A helical arginine stood out at this site on a RelE/ParE family toxin from Actinomycetes, ringed by acidic and aromatic side chains from the binder, an antibody Fv. All structures were predicted, and every change in binding came from a computational assessment of those structures rather than from measurement.

Target: MRVQLTRAAVADLEDAVHHYDQQAAGLGTEFLGAVDRVVERMLMFPDGAPPVDGFPGVRRARVRRFPYGVFYRPGPDALIILRVLHARRDVVGQVLGG

Starting design: VH: QVQLQHSGGGLEQPGGSLRISCAASGFNFRVAIMSWVRQAPGKGLQWVSTIYGVGGPPHYADSVRGRFTVSRDTSKNMVYLQMNSLRVEDTALYYCVKYGRDFDFWGQGTLVTVSS VL: DIQMTQSPATLSVSPGETVTLSCRASQSVIGYLAWYRHKAGQAPMILVSGASTRASGAPARFSGSGYGTEFTLTITSLQSEDFAVYYCLQDLIIPYTFGQGTKVEVK

Predicted complex (target, then binder):
Amino acid sequence: MRVQLTRAAVADLEDAVHHYDQQAAGLGTEFLGAVDRVVERMLMFPDGAPPVDGFPGVRRARVRRFPYGVFYRPGPDALIILRVLHARRDVVGQVLGG
Amino acid sequence: QVQLQHSGGGLEQPGGSLRISCAASGFNFRVAIMSWVRQAPGKGLQWVSTIYGVGGPPHYADSVRGRFTVSRDTSKNMVYLQMNSLRVEDTALYYCVKYGRDFDFWGQGTLVTVSS
Amino acid sequence: DIQMTQSPATLSVSPGETVTLSCRASQSVIGYLAWYRHKAGQAPMILVSGASTRASGAPARFSGSGYGTEFTLTITSLQSEDFAVYYCLQDLIIPYTFGQGTKVEVK
Repeated sequence: MRVQLTRAAVADLEDAVHHYDQQAAGLGTEFLGAVDRVVERMLMFPDGAPPVDGFPGVRRARVRRFPYGVFYRPGPDALIILRVLHARRDVVGQVLGG
Repeated sequence: QVQLQHSGGGLEQPGGSLRISCAASGFNFRVAIMSWVRQAPGKGLQWVSTIYGVGGPPHYADSVRGRFTVSRDTSKNMVYLQMNSLRVEDTALYYCVKYGRDFDFWGQGTLVTVSS
Repeated sequence: DIQMTQSPATLSVSPGETVTLSCRASQSVIGYLAWYRHKAGQAPMILVSGASTRASGAPARFSGSGYGTEFTLTITSLQSEDFAVYYCLQDLIIPYTFGQGTKVEVK
């Protein structure tokens, strides 16, 4: 199974890394490491995270230690990471499209 | 400001090898999605390869899988495309691309010519 | 693989006209669709990302719309630099795929 990130998901990561690096040197790198670990778990258990209401086929996995969720669509050949968003955003209708 | 500087390129024979490079600056290279896109003479744009800073292995178009290898050196902010077992149809202008949310950055491209 | 089909293949128009270019995906790409203008001898320039978001630096005369499988790029009041080839790209599912291009040329 392949892992892909969308343009929007990569931009989300860039924003988050910038945010955490402003707080402390090296914190953005820790955040990326946490995302990597979530992605590894998603590959082992593609259907393990809760579904997202209103978006069939989309699930949300939590990033450990950080208040972020990874929104993804598991498929037969690929696991597509759609967004990586802060937990406090009201995100589903505006972020995954309409 | 984002800059993508191409190097490498040139003429090679079928079956030969060539490495092209892209030096990147002005963005967080660790997390960036970087791609190679090519255009053969008289043809449209074709995605070749993508490499991520996070989230798994690089990806390749079927036409180059097993022959091309994309890699990155985060300490030097470099992206490389190693092209082995070159074919005439690999002749193209190769672009290094950094995708963004609201703006892409494209290098000016490097020409690879494969002919006998 | 997702096939991206652009229409028309060629469009002959005069400066100042308004045109609409189409891009159709063989399966849903949600809103993961970008539009590029490609003038010979230059790198492609992104005009629209996310189906409808005008790219930073793209002229205001460009607008995109669509969702799922059907997408359009509208160019109001064509300028001389707009006579070029236009590509759509789906960037949801690898392999990422471009449409075959629409050539906009001077009538």

Numbering is sequential along each chain, not by an antibody convention. That arginine, target Arg7, formed salt bridges with heavy-chain Asp104 and light-chain Asp91 and a hydrogen bond with light-chain Tyr36. Nearby, heavy-chain Lys98 paired with target Glu14, and heavy-chain Arg30 with target Asp21.

## Mutant 1: light-chain Y32L and S49Q

Light-chain Tyr32, in CDR-L1, lay against target Thr6 and Leu82 and hydrogen-bonded to the Leu82 backbone. Light-chain Ser49, in the framework, grazed target Arg7. Computationally, the mutant bound far less favorably than the starting design. No reliable pose emerged, so there were no new contacts to inspect. Losing the aromatic ring or crowding Arg7 could each have been responsible.

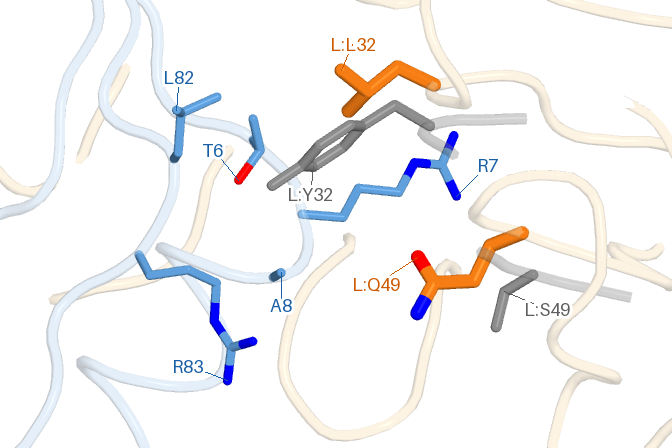
Light-chain Y32L and S49Q near target Thr6, Arg7 and Leu82, with old side chains gray, new ones orange and target residues blue. Here and below, any dashes link polar atoms that lie close in one sampled model; a bond that most other predictions lack is treated as absent in the text.

## Mutant 2: heavy-chain G55R

Heavy-chain Gly55, in CDR-H2, only brushed target Val3, Leu5 and Asp36. In this binder, G55R hardly altered predicted binding. The arginine reached target Val39 and formed a salt bridge with Glu40. The cost of desolvating and ordering a long, charged side chain may have offset that gain.

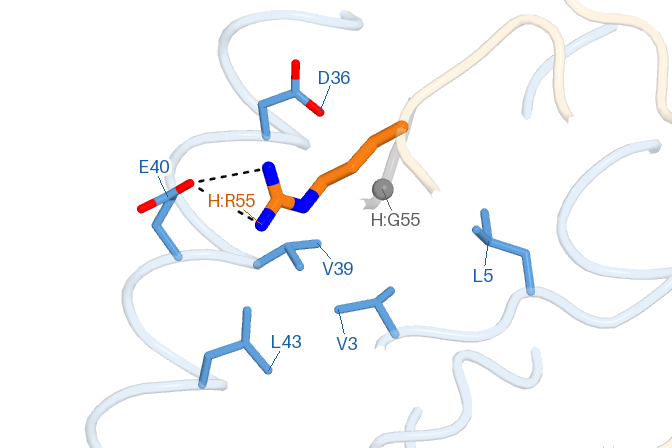
Heavy-chain G55R near target Asp36, Val39 and Glu40.

## Mutant 3: heavy-chain I33M and light-chain G31N

Heavy-chain Ile33, in CDR-H1, rested on target Val10, while light-chain Gly31, in CDR-L1, had no consistent partner. With both substitutions made, binding was predicted to be better, and this became the best design so far. Methionine kept the Val10 contact, and asparagine reached target Gly97. A more flexible hydrophobic side chain or the added loop contact might have helped, but neither was tested alone.

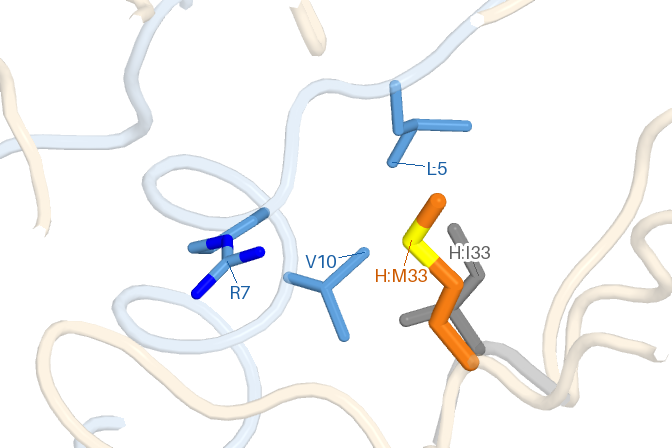
Heavy-chain I33M near target Leu5, Arg7 and Val10.

## Mutant 4: light-chain I93T

Light-chain Ile93, in CDR-L3, touched target Ile80. Predicted affinity for the I93T mutant stayed about level with the best design so far. Threonine traded the hydrophobic contact for a hydrogen bond to target Gln4, apparently an even exchange.

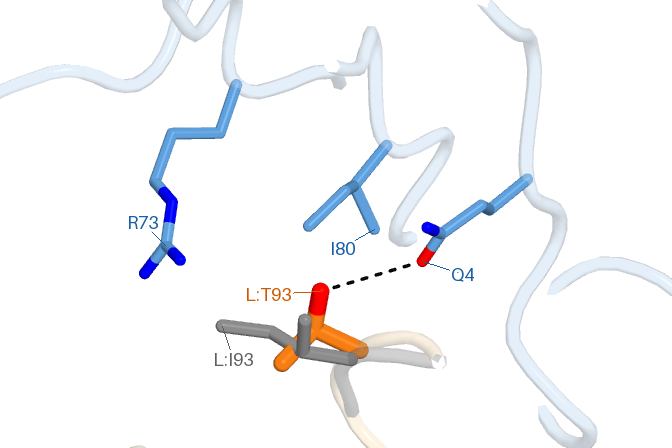
Light-chain I93T near target Gln4, Arg73 and Ile80.

## Mutant 5: light-chain I93V and I94L

Light-chain Ile93 again started against target Ile80, while its neighbor Ile94 lay along target Gln4 and hydrogen-bonded to it through the binder backbone. These CDR-L3 substitutions had a roughly neutral influence on modelled binding. Valine and leucine preserved those contacts, as similar aliphatic residues often do, although light-chain Tyr96 lost its hydrogen bond to the target Leu5 backbone.

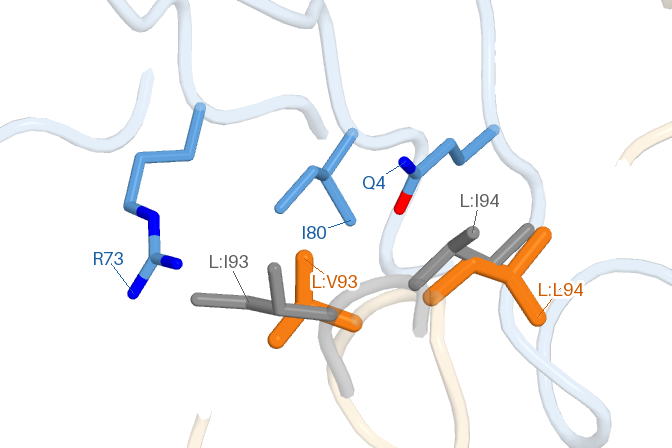
Light-chain I93V and I94L near target Gln4 and Ile80.

## Mutant 6: light-chain I30V

Light-chain Ile30, in CDR-L1, skimmed target Arg73 and Leu96. Following I30V, the complex showed essentially unchanged predicted binding. Valine settled against Leu96, and light-chain Tyr32 moved its hydrogen bond from the backbone of target Leu82 to that of Val95. The loop seemed to have comparable alternative arrangements.

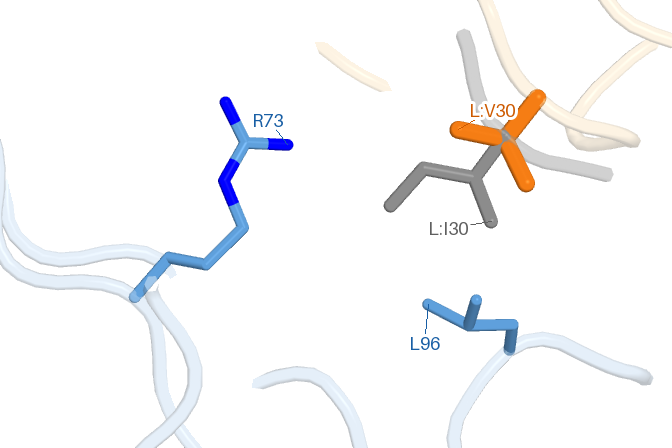
Light-chain I30V near target Arg73 and Leu96.

## Mutant 7: heavy-chain Y52D and light-chain Y96I

Heavy-chain Tyr52, in CDR-H2, covered target Gln4, Leu5 and Val10. Both it and light-chain Tyr96, in CDR-L3, hydrogen-bonded to the Leu5 backbone. Computationally, the mutant bound comparably to the best design so far, which was retained.

Aspartate scarcely reached Leu5, isoleucine had no stable partner, and heavy-chain His59 let go of target Arg2 and Val3. Heavy-chain Val54 gained contact with target Leu13, and the light-chain Leu92 backbone bonded to target Gln4. These gains did not clearly explain why so much loss was tolerated.

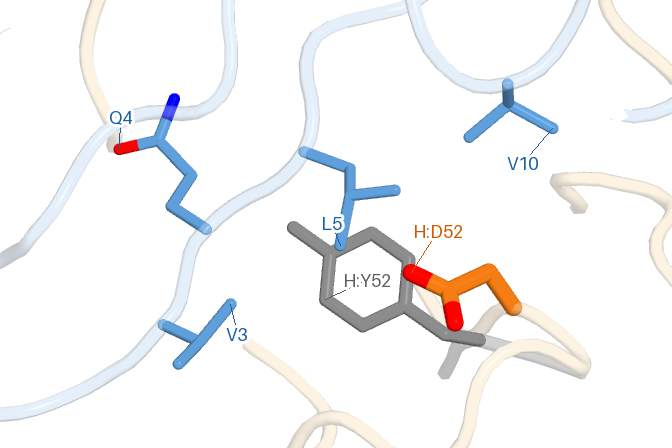
Heavy-chain Y52D near target Gln4, Leu5 and Val10.

## Mutant 8: heavy-chain G55R and Y99F

Heavy-chain Gly55 lightly touched target Asp36, and heavy-chain Tyr99, in CDR-H3, leaned on target Arg7. In this binder, the pair boosted predicted binding and was carried forward with I33M and G31N.

Phenylalanine kept the Arg7 contact without a hydroxyl. The new arginine lay against target Val39 and formed salt bridges with both Asp36 and Glu40, while heavy-chain Val54 met target Leu13. Fuller charge pairing may have helped, but G55R alone had been neutral in the starting design, so Y99F or the changed background could also have mattered.

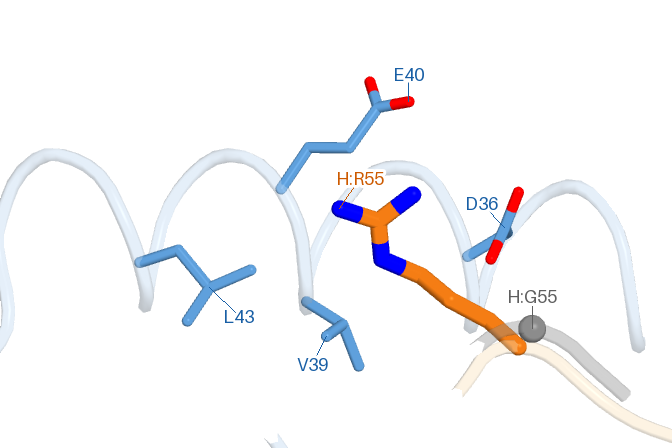
Heavy-chain G55R near target Asp36, Val39 and Glu40.

## Mutant 9: heavy-chain R101V and light-chain S49K

Heavy-chain Arg101, in CDR-H3, touched target Ala11 and formed salt bridges with Asp12 and Asp15, though it sat near the like charge of target Arg83. Light-chain Ser49 had no lasting contact. With these substitutions, binding was expected to be poorer than for the best design so far.

Valine retained only Ala11, and lysine just reached target Gly98. Light-chain Asn31 and Tyr32 gained hydrogen bonds to the backbone of the target's tail. A nonpolar residue beside the aspartates, or a lysine where serine had once bordered Arg7, might have caused the decline.

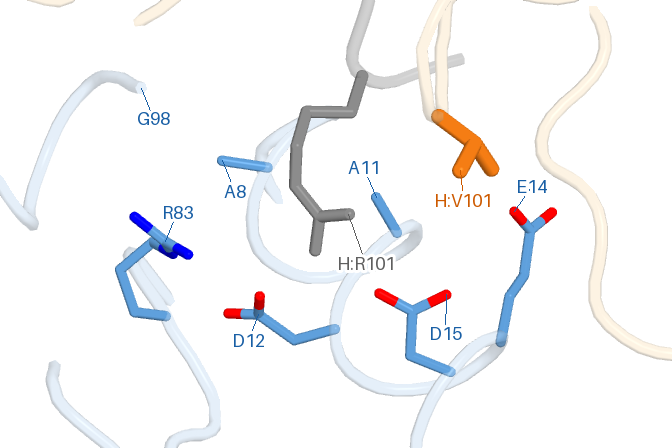
Heavy-chain R101V near target Ala11, Asp12, Asp15 and Arg83.

## Mutant 10: heavy-chain G100K and light-chain I94L

Heavy-chain Gly100, in CDR-H3, hydrogen-bonded through its backbone to target Arg7, and light-chain Ile94 held target Gln4. Predicted affinity went down relative to the best design so far. Both positions kept their contacts, while light-chain Tyr96 again lost its bond to target Leu5. Since I94L had been tolerated alongside I93V, lysine was the likelier cause, perhaps through loop strain or positive charge near Arg7.

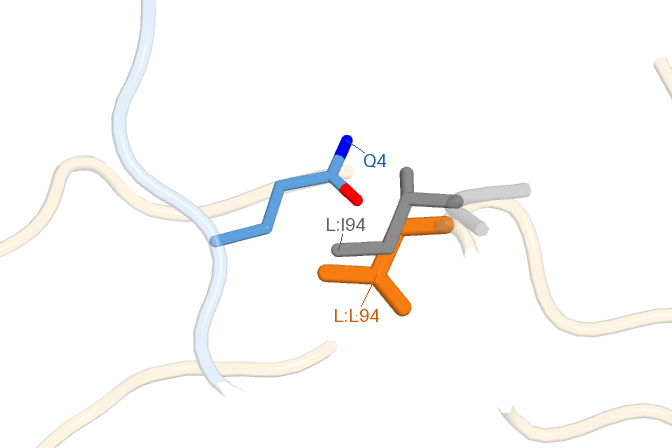
Light-chain I94L beside target Gln4.

## Mutant 11: heavy-chain V54I and light-chain N31W

Heavy-chain Val54, in CDR-H2, contacted target Leu5 and Leu13. Light-chain Asn31 rested on target Leu96 and hydrogen-bonded to its backbone. Together, the substitutions disfavored binding in the model and were dropped.

Isoleucine kept both leucines. Tryptophan covered target Leu96 and Gly97 without the hydrogen bond, and light-chain Tyr32 lost its bond to target Leu82. The bulky ring may have disturbed CDR-L1, though V54I could not be excluded.

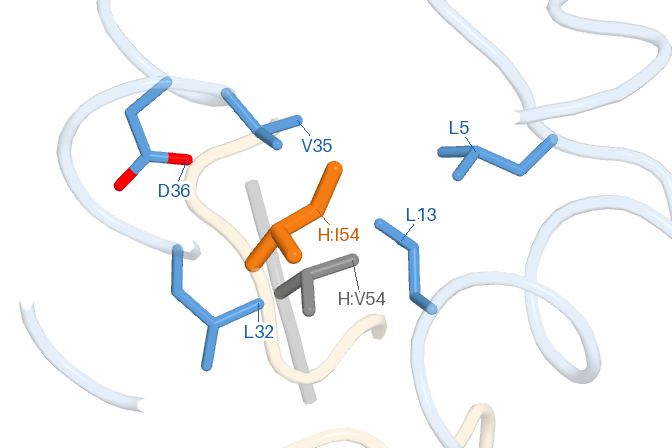
Heavy-chain V54I near target Leu5, Leu13 and Leu32.

## Mutant 12: light-chain Y32W and I93Q

Light-chain Tyr32 contacted target Thr6 and Leu82, hydrogen-bonding to the latter's backbone, while light-chain Ile93 grazed target Gln4, Arg73 and Ile80. Following these substitutions, the modelled complex bound about as well as the best design so far. Tryptophan gave up the hydrogen bond but spread onto target Arg83 and Leu96, which may have compensated. Glutamine remained marginal.

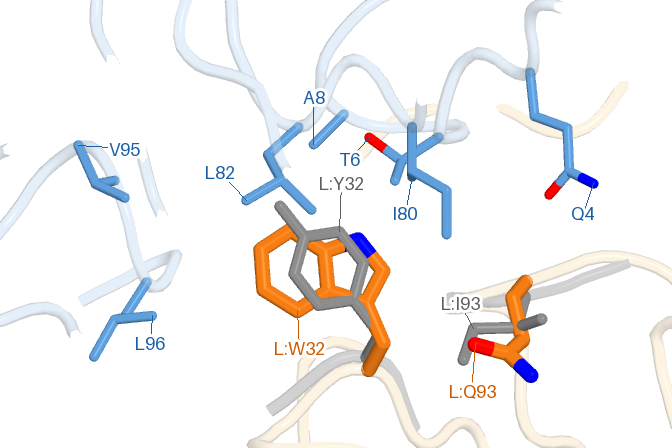
Light-chain Y32W and I93Q near target Gln4, Thr6, Ile80 and Leu82.

## Mutant 13: light-chain N31V and Y32H

Light-chain Asn31 and Tyr32 hydrogen-bonded to the backbones of target Leu96 and Leu82, respectively, and Tyr32 also covered target Thr6. Computationally, the mutant bound unfavorably compared with the best design so far. Valine only brushed Leu96, and histidine kept only Thr6. Unlike tryptophan, the smaller ring offered no extra surface to offset its lost bond, although either substitution could have been responsible.

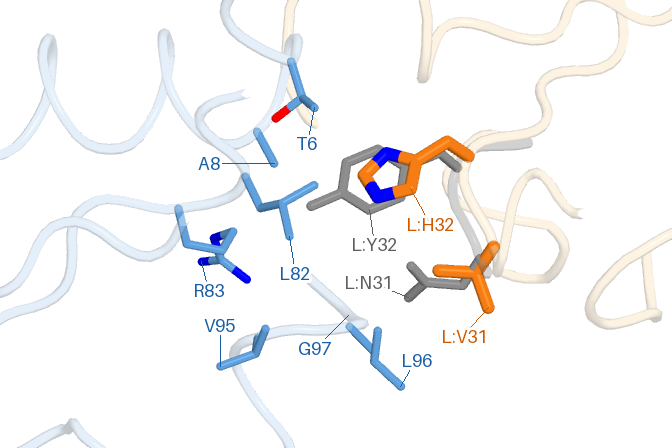
Light-chain N31V and Y32H near target Thr6, Leu82 and Leu96.

## Mutant 14: light-chain I94Y

Light-chain Ile94 touched target Gln4 and made a backbone hydrogen bond to it. In this binder, I94Y boosted predicted binding, giving a new best design so far.

Tyrosine lost that bond but stayed against Gln4 and hydrogen-bonded to the target Leu5 backbone. Light-chain Tyr96 switched from Leu5 to the target Arg7 backbone, and heavy-chain His59 shifted from target Val3 to Gln4. As a lone substitution, I94Y earned the credit, probably because a ring tipped with a hydroxyl could both cover the strand and reach its backbone.

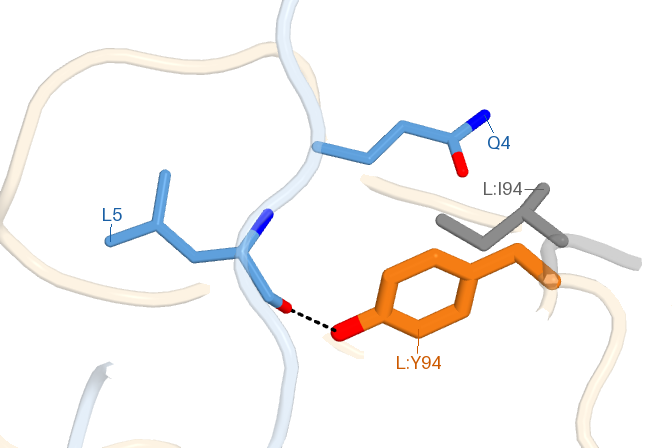
Light-chain I94Y beside target Gln4 and Leu5.

## Mutant 15: heavy-chain G56L and light-chain Y94W

Heavy-chain Gly56, in CDR-H2, skimmed target Val3, while light-chain Tyr94 engaged target Gln4 and the Leu5 backbone. With both substitutions made, binding was predicted to be poorer than for the best design so far.

Tryptophan kept Gln4 but lost the Leu5 hydrogen bond. Leucine contacted Val3, while heavy-chain Arg55 withdrew from target Val3 and Val39, and heavy-chain Val54 from target Leu13. The missing hydroxyl, a displaced CDR-H2, or both may have been costly.

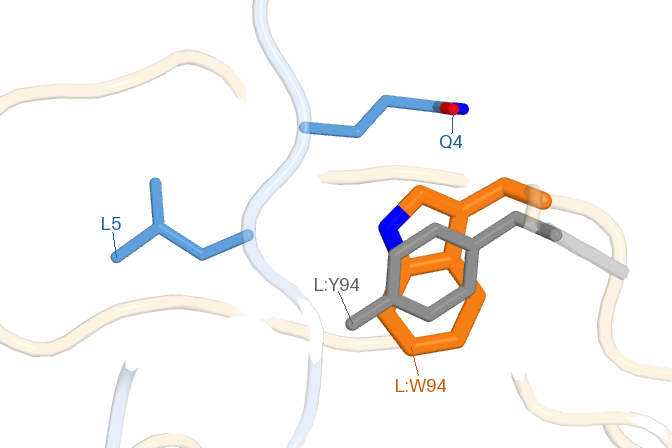
Light-chain Y94W beside target Gln4 and Leu5.

## Mutant 16: heavy-chain R101Q

Heavy-chain Arg101 lay against target Ala11 and Asp12 and paired with Asp12 and Asp15, close to target Arg83. Predicted affinity for R101Q stayed about the same, and arginine was retained. Glutamine touched only Ala11, so the salt bridges apparently contributed little overall, perhaps being offset by repulsion from Arg83. Their loss alone was therefore unlikely to explain mutant 9.

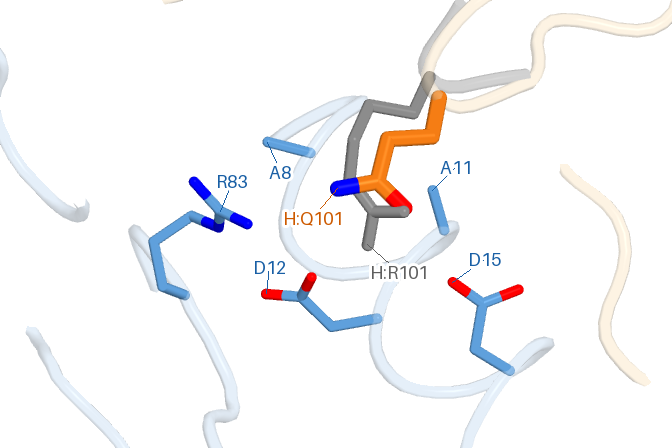
Heavy-chain R101Q near target Ala11, Asp12, Asp15 and Arg83.

## What the predictions favored

The best design overall was mutant 14, carrying heavy-chain I33M, G55R and Y99F with light-chain G31N and I94Y. It had a confidently modelled interface and was predicted to bind far better than the starting design.

Final design: VH: QVQLQHSGGGLEQPGGSLRISCAASGFNFRVAMMSWVRQAPGKGLQWVSTIYGVRGPPHYADSVRGRFTVSRDTSKNMVYLQMNSLRVEDTALYYCVKFGRDFDFWGQGTLVTVSS VL: DIQMTQSPATLSVSPGETVTLSCRASQSVINYLAWYRHKAGQAPMILVSGASTRASGAPARFSGSGYGTEFTLTITSLQSEDFAVYYCLQDLIYPYTFGQGTKVEVK

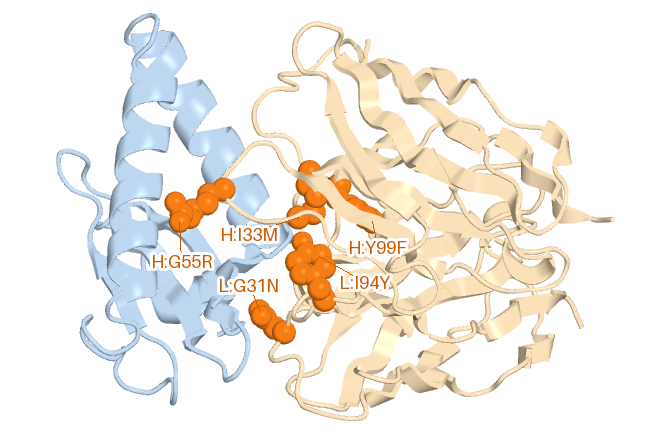
The final complex, with the target pale blue, the binder pale orange and side chains that differ from the start as orange spheres.

The predictions favored designs that enclosed target Arg7 with heavy-chain Asp104, Gly100 and Phe99 and light-chain Asp91 and Tyr36, although the aspartates and Tyr36 were never varied. The clearest single preference was for light-chain Tyr94, covering target Gln4 and bonding to the Leu5 backbone. Light-chain position 32 appeared to need a large aromatic, tyrosine or tryptophan, over target Thr6 and Leu82.

Heavy-chain Arg55 facing target Asp36 and Glu40, heavy-chain Met33 over target Val10, and light-chain Asn31 near the target's tail were favored only as members of pairs, as was heavy-chain Phe99. Light-chain positions 30 and 93 tolerated the alternatives tried, and heavy-chain position 101 accepted glutamine.

The predictions argued against larger residues at light-chain Ser49 and heavy-chain Gly56 and Gly100, hydrophobic replacements for light-chain Asn31, smaller residues at light-chain Tyr32, and valine at heavy-chain position 101. Each of these cautions came from paired substitutions and remained tentative.